Designing a minibinder against an actinomycete polyketide cyclase family protein

The surface our binder covers has two parts: an exposed strand at the start of the target chain and, beside it, a helical patch of small hydrophobic side chains with an arginine at one end. The target is a protein of the polyketide cyclase / dehydrase and lipid transport family, from Actinomycetes.

Here is its sequence: MASVTVRVQGDAPVDLAWERYADPALWSTWSPQIQRVDTAMTRLSAGARGTVRAGLLPHPTLGVPFEVLEVDEPTRTWTWQVRLAPLGLVRLHLEHGVEAHGDGSATWLHVTGPAPVVVAYAPLARLAMTRLVRR

And here is our starting binder, 64 residues long: MLEIKFNFDDNLTVTIIKDGNELTLEFRFTDKTTAEEVLEAFEAAYVVARDVLEDEDEDEDEDD

Every structure and effect here is computed rather than measured, with outcomes drawn from comparing predicted interfaces.

The binder's Met1, Glu3, Lys5 and Asn7 pair, backbone to backbone, with the target's Gln9, Arg7, Thr5 and Ser3. Binder Phe6, Phe8 and Ala44 cover the hydrophobic patch, while binder Leu2, Ile4, Asp51 and Asp55 surround target Arg126. All changes are to the binder. Each mutant is built on the best design so far, which we call the reference, and compared with it.

1. For Lys5→Thr, Leu39→Glu and Asp55→Ala, the predicted binding outcome is a wash. Binder position 5 still pairs with target Thr5, as the bond runs through the backbone, and position 39 makes no lasting contact. Ala55 gives up a salt bridge to target Arg126, but binder Asp51 now leans on that arginine and binder Phe8 reaches target Ala2, perhaps compensating. We keep the starting design.

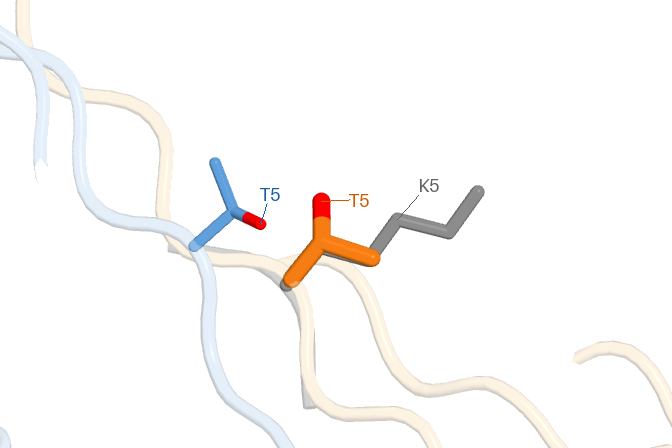
Lys5→Thr beside target Thr5, with the old side chain gray, the new one orange and the target blue. Each close-up shows one of several predicted models, with close polar atoms joined by dashes; the text counts only contacts that most of the models share.

2. Take Met1→Gly, Phe6→Leu and Asp64→Asn: by the model's reckoning, this mutant is a far weaker binder than the reference. The binder's Phe6 ring had rested against target Val4, Val118, Val119 and Ala122. Leucine may fill that space less well, but the mutant cannot be placed reliably, and we cannot separate the changes.

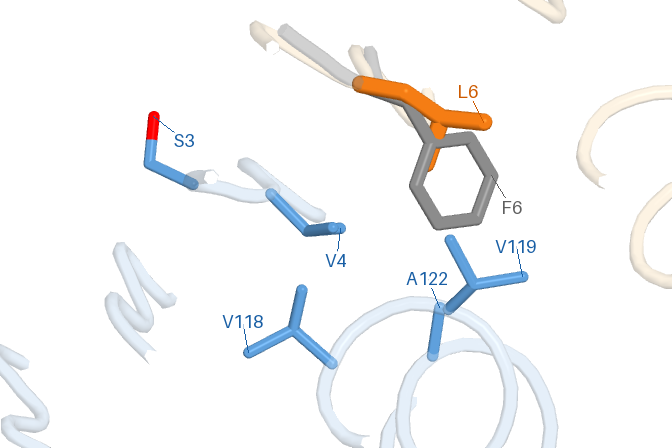
Phe6→Leu with target Val4, Val118, Val119 and Ala122.

3. With Leu2→Tyr, Phe6→Asn and Asp55→Ala, the complex is expected to be far looser. No trustworthy arrangement emerges, so we reason from the old contacts. Asparagine would bring a polar amide into the hydrophobic patch, which is usually costly, and the other changes alter two neighbours of target Arg126.

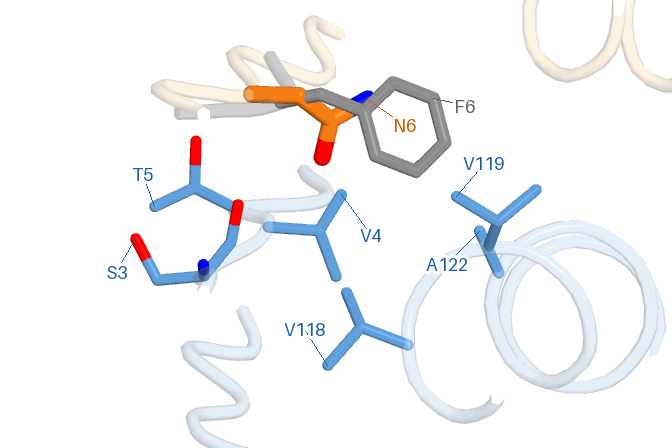
Phe6→Asn, laid onto the reference pose, with target Val4, Val118, Val119 and Ala122.

4. Now we turn to Ile4→Leu, Asp51→Met and Glu62→Leu: predicted binding worsens. On the binder's strand, Leu4 keeps target Val6 but trades Arg126 for Ala122. On its helix, Met51 still meets target Pro123 but cannot form the salt bridge, Asp55 stops packing against Arg126, and Leu62 only grazes target Arg131. A loosened hold on Arg126 is a plausible explanation.

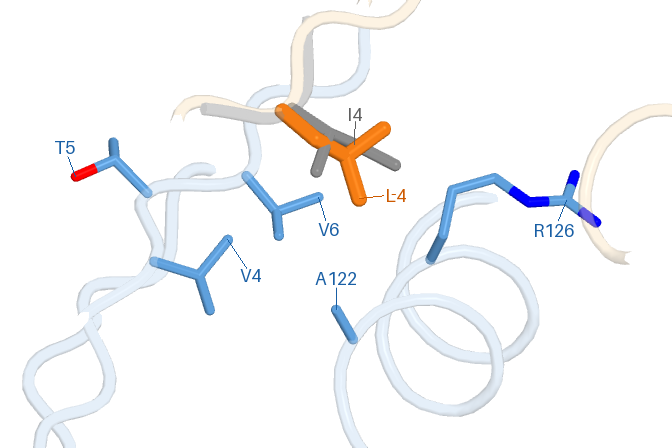
Ile4→Leu with target Val6, Ala122 and Arg126.

5. For Ile4→Phe, Phe6→Tyr and Glu62→Asp, computed affinity is sharply down. Binder Ile4 had touched target Val6 and Arg126, next to Phe6 on the same face of the binder's strand. Enlarging both may crowd the interface, though the model offers no dependable complex in which to check.

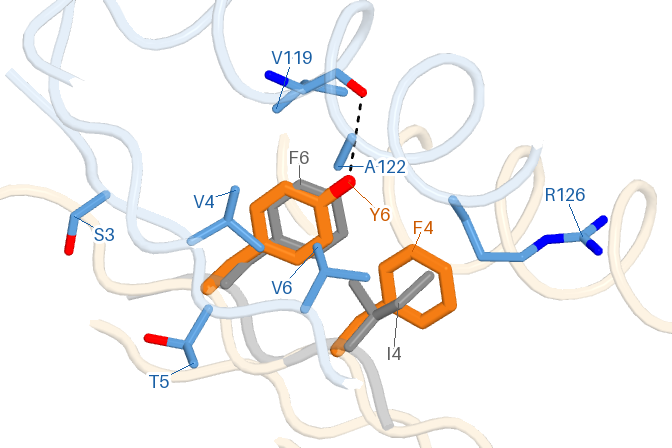
Phe6→Tyr and Ile4→Phe with target Val4, Val6, Val119, Ala122 and Arg126.

6. With Lys5→Thr, Phe6→Val and Asp64→Asn in place, modelled binding is much weaker than for the reference. The binder's position becomes uncertain, leaving no new contacts to read. Valine is much shorter than phenylalanine, so in this setting it may leave too much of the target's helical patch uncovered.

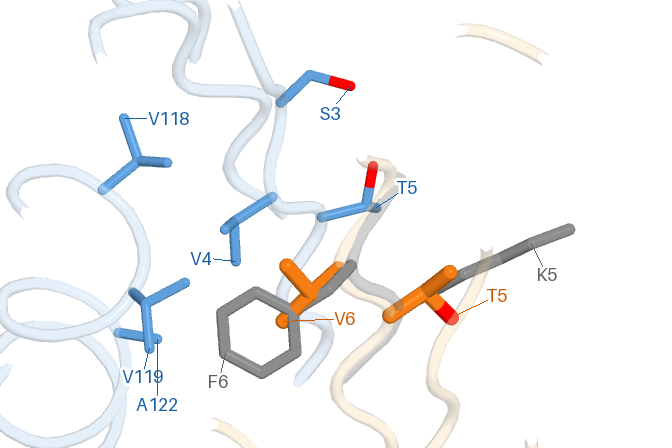
Phe6→Val and Lys5→Thr with target Val4, Thr5, Val118, Val119 and Ala122.

7. The predicted result of Lys5→Thr, Asp63→Asn and Asp64→Asn is a loss. The backbone bond to target Thr5 survives, binder Phe8 picks up target Ala2, and the two tail residues have no stable contact before or after. The binder's tail loses negative charge, but the contacts do not explain the result.

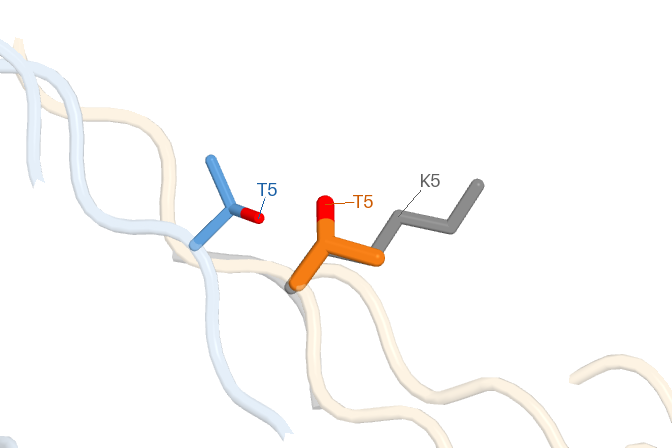
Binder Lys5→Thr opposite target Thr5.

8. The model rates the mutant with Lys5→Tyr, Phe6→Trp and Glu62→Gln a weaker binder than the reference. It sits differently on the target: binder position 5 loses its backbone pairing, position 6 leaves the hydrophobic patch, and position 62 still has no partner. Perhaps the original arrangement cannot accommodate these bulkier rings.

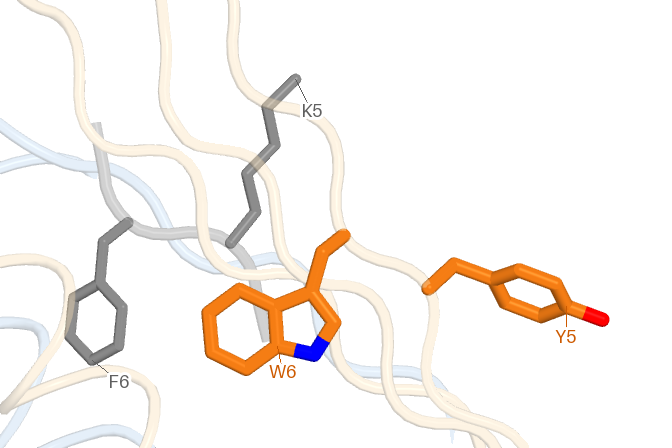
Phe6→Trp and Lys5→Tyr, with the reference binder laid onto the mutant's pose and no target residue near enough to draw.

9. A binder bearing Lys5→Arg, Phe6→Ile and Ala45→Gly is predicted to form a looser complex. Its Arg5 keeps the backbone bond, and Ile6 holds target Val4 and Val119 but loses Val118 and Ala122. Target Arg126 also loses its salt bridge with binder Asp51 and its packing with Asp55. Gly45 makes no regular contact, though glycine could destabilize the helix carrying those aspartates.

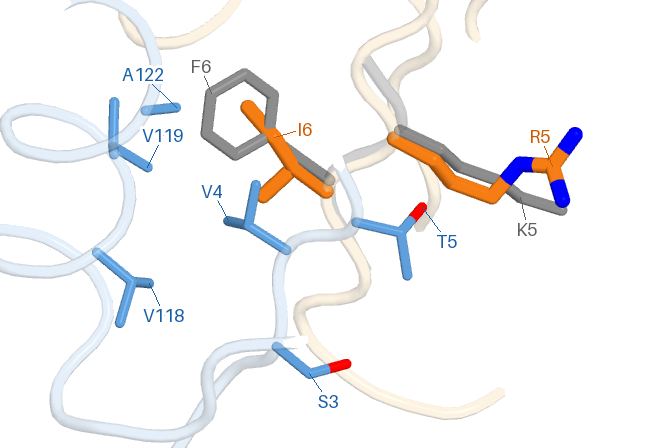
Phe6→Ile and Lys5→Arg with target Val4, Thr5, Val118, Val119 and Ala122.

10. Consider Phe6→Ile, Glu43→Arg and Asp63→Asn: modelled binding worsens greatly. There is no credible placement to inspect. We have just seen isoleucine cover less of the patch, but the drop is larger here, which suggests that the accompanying changes matter, even though binder Glu43 and Asp63 had no lasting hold on the target.

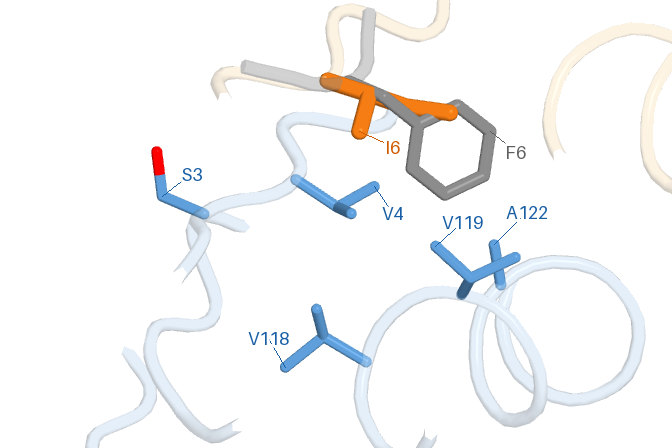
Phe6→Ile with target Val4, Val118, Val119 and Ala122.

11. With Ile4→Tyr, Val52→Glu and Asp64→Ser, expected affinity goes down. Binder Tyr4 adds target Val4, Ala122 and Pro123 to its contacts, and Glu52 forms a salt bridge with target Arg126, which valine only brushed. But binder Met1 loses its pairing with target Gln9, and binder Asp51 loses both Pro123 and its own salt bridge. The new contacts seem to displace more useful ones.

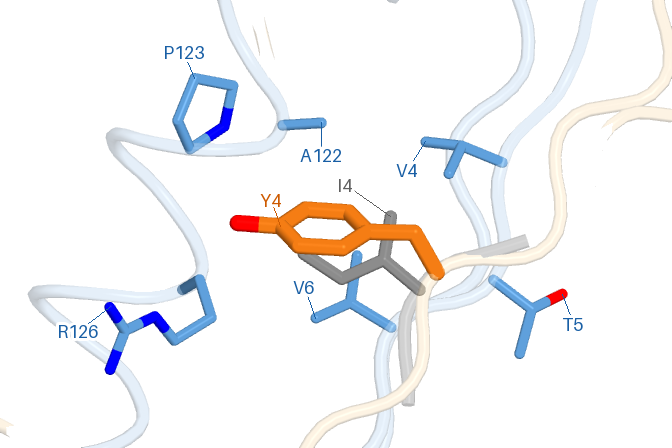
Ile4→Tyr with target Val4, Val6, Ala122, Pro123 and Arg126.

12. Once Ile16→Val, Leu25→Val and Val47→Ile are in place, predicted binding is stronger than for the reference. On the binder's helix, Val47 had scarcely reached target Pro123; isoleucine, one carbon larger, settles against it. Binder Asp51 also gains packing against target Arg126. Positions 16 and 25, on the binder's second and third strands, lie outside the interface but could adjust the fold, so the credit belongs to the set. This mutant becomes the reference.

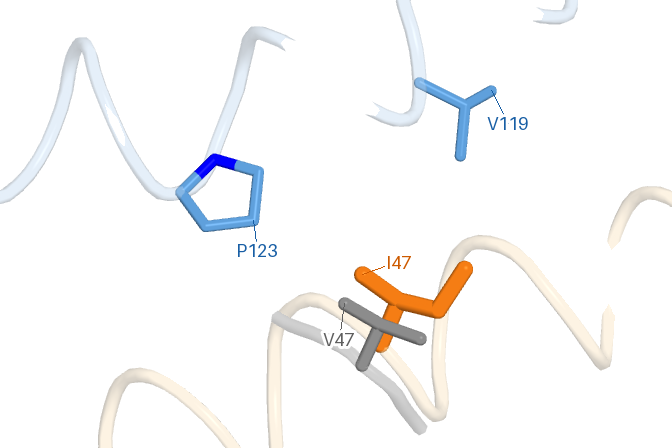
Val47→Ile with target Val119 and Pro123.

13. For Phe6→Val, Asn11→Asp and Asp55→Ala, the computed outcome against that new reference is a gain. Binder Val6 touches only target Val4, and the loop residue Asp11 has no partner. Ala55 still rests against target Arg126, while binder Glu58 supplies a salt bridge in its stead and Asp51 loses its packing there. Remember that Phe6→Val was part of a large predicted loss in mutant 6. Perhaps Ile47 now covers enough of the target's helix to make the ring dispensable, although the companion changes differ too. We carry all three forward.

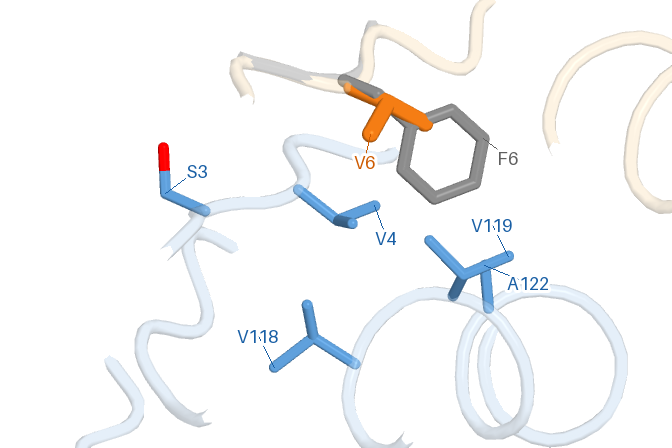
Phe6→Val with target Val4, Val118, Val119 and Ala122.

14. Add Lys5→Thr, Asp31→Leu and Asp57→Ala, and the model finds a stronger binder than the reference. Position 5 keeps its backbone bond, and positions 31 and 57 stay out of the interface. Binder Asp51 regains its packing against target Arg126, while the salt bridges from binder Glu58 to Arg126 and from binder Asp59 to target Arg134 disappear. These contacts offer no clear explanation. Threonine suits strands, but it also appeared in a wash and in losses, so we cannot single it out. This mutant is now the reference.

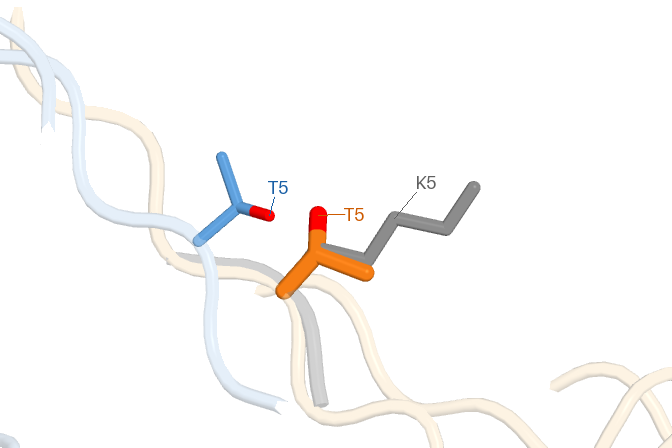
Binder Lys5→Thr alongside target Thr5.

15. The complex carrying Asp9→Asn, Asn21→Asp and Asp64→Asn is expected to be about as tight as with the reference. These positions, in the binder's first strand, a loop and the tail, make no persistent target contact in either form, which fits the result. The reference stays.

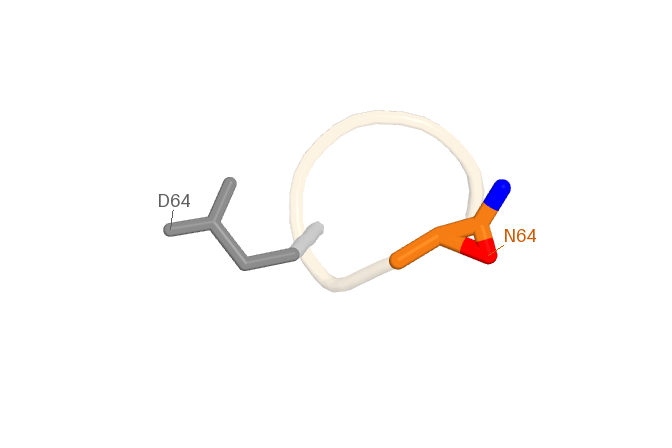
Asp64→Asn, with no target residue close enough to draw.

16. Next come Leu2→Gln, Ile47→Met and Val48→Ile: computed binding worsens. Binder Gln2 stays against target Arg126, reaches Val8, and hydrogen-bonds to Arg126 and Thr130. Binder Ile48 and Val6 both pick up target Val119, among other new contacts. However, Met47 lets go of target Val119 and Pro123, binder Asp51 loses Arg126, and binder Met1 loses a hydrogen bond to target Gln9. As in mutant 11, the additions apparently fail to pay for what is lost.

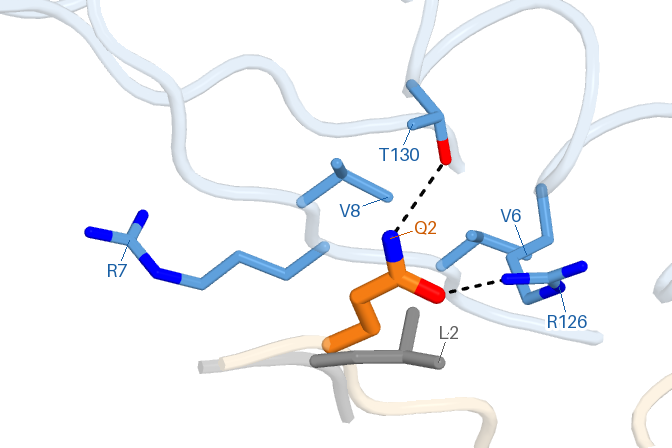
Leu2→Gln with target Val8, Arg126 and Thr130.

17. For Leu2→Lys, Asn7→Arg and Ile47→Arg, predicted affinity falls steeply. The model cannot settle on a complex, but the old contacts suggest two problems. Binder Lys2 would put a positive charge beside target Arg126, and binder Arg47 would put another where isoleucine lay against the target's nonpolar Val119 and Pro123.

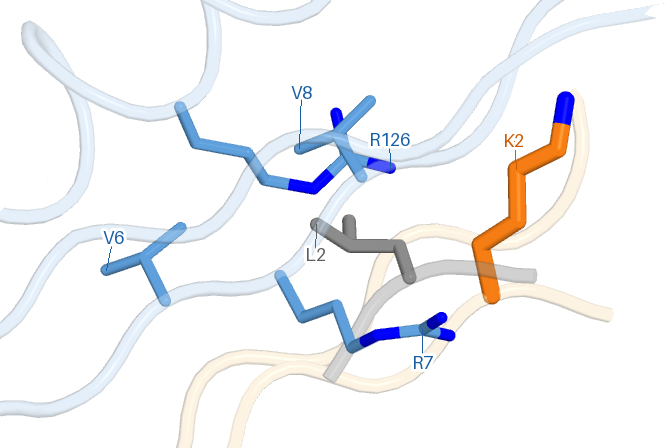
Leu2→Lys with target Val6, Arg7, Val8 and Arg126.

18. With Met1→Ala, Leu2→Phe and Glu3→Trp in place, modelled binding is far weaker than for the reference. Binder Met1 and Glu3 had paired with target Gln9 and Arg7, with Leu2 against target Arg126. Large rings may disturb this end of the strand, and losing an acid near Arg7 may also cost something, but without a reliable structure both ideas remain guesses.

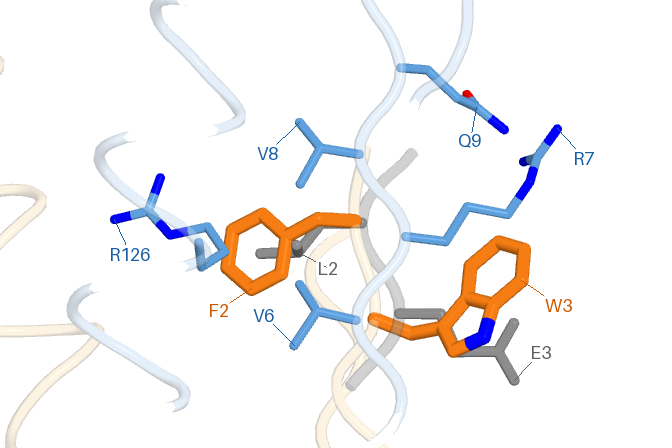
Leu2→Phe and Glu3→Trp with target Arg7, Val8, Gln9 and Arg126.

The best design overall is mutant 14, predicted to bind far better than the start, with a confidently modelled interface. It carries Lys5→Thr, Phe6→Val, Asn11→Asp, Ile16→Val, Leu25→Val, Asp31→Leu, Val47→Ile, Asp55→Ala and Asp57→Ala.

Its sequence is: MLEITVNFDDDLTVTVIKDGNELTVEFRFTLKTTAEEVLEAFEAAYIVARDVLEAEAEDEDEDD

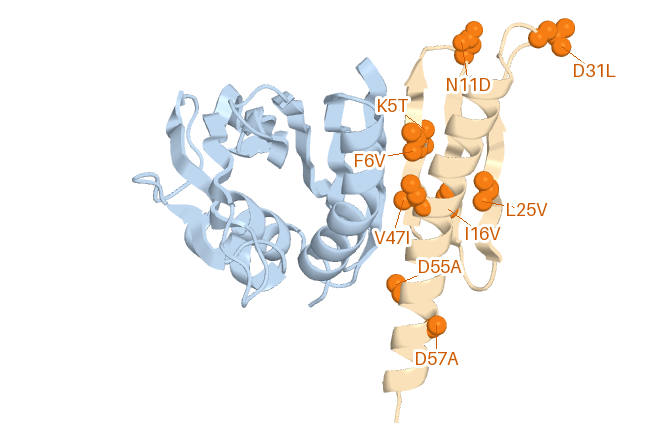
The whole final complex, with the target pale blue, the binder pale orange and side chains that differ from the start as orange spheres.

So what does this target want? The predictions favor a binder strand that pairs with the target's through the backbone at binder positions 1, 3, 5 and 7. Between and beside those, they favor hydrophobic side chains: leucine at 2, isoleucine at 4 and phenylalanine at 8. Position 6 depends on its setting. Every mutant that replaces its phenylalanine in the starting design fares worse, yet valine is accepted in a later design that includes Ile47.

On the binder's helix, the predictions favor Ala44 and Ile47 over target Val119 and Pro123, and an acid at position 51 facing target Arg126. The salt bridges from binder positions 55, 58 and 59 appear dispensable.

Because the changes come in groups, the warnings are inferences. The predictions argue against adding bulky rings along the pairing strand, putting polar groups on the hydrophobic patch or positive charge beside target Arg126, and gaining new contacts at the expense of the strand pairing or the binder's Asp51 salt bridge.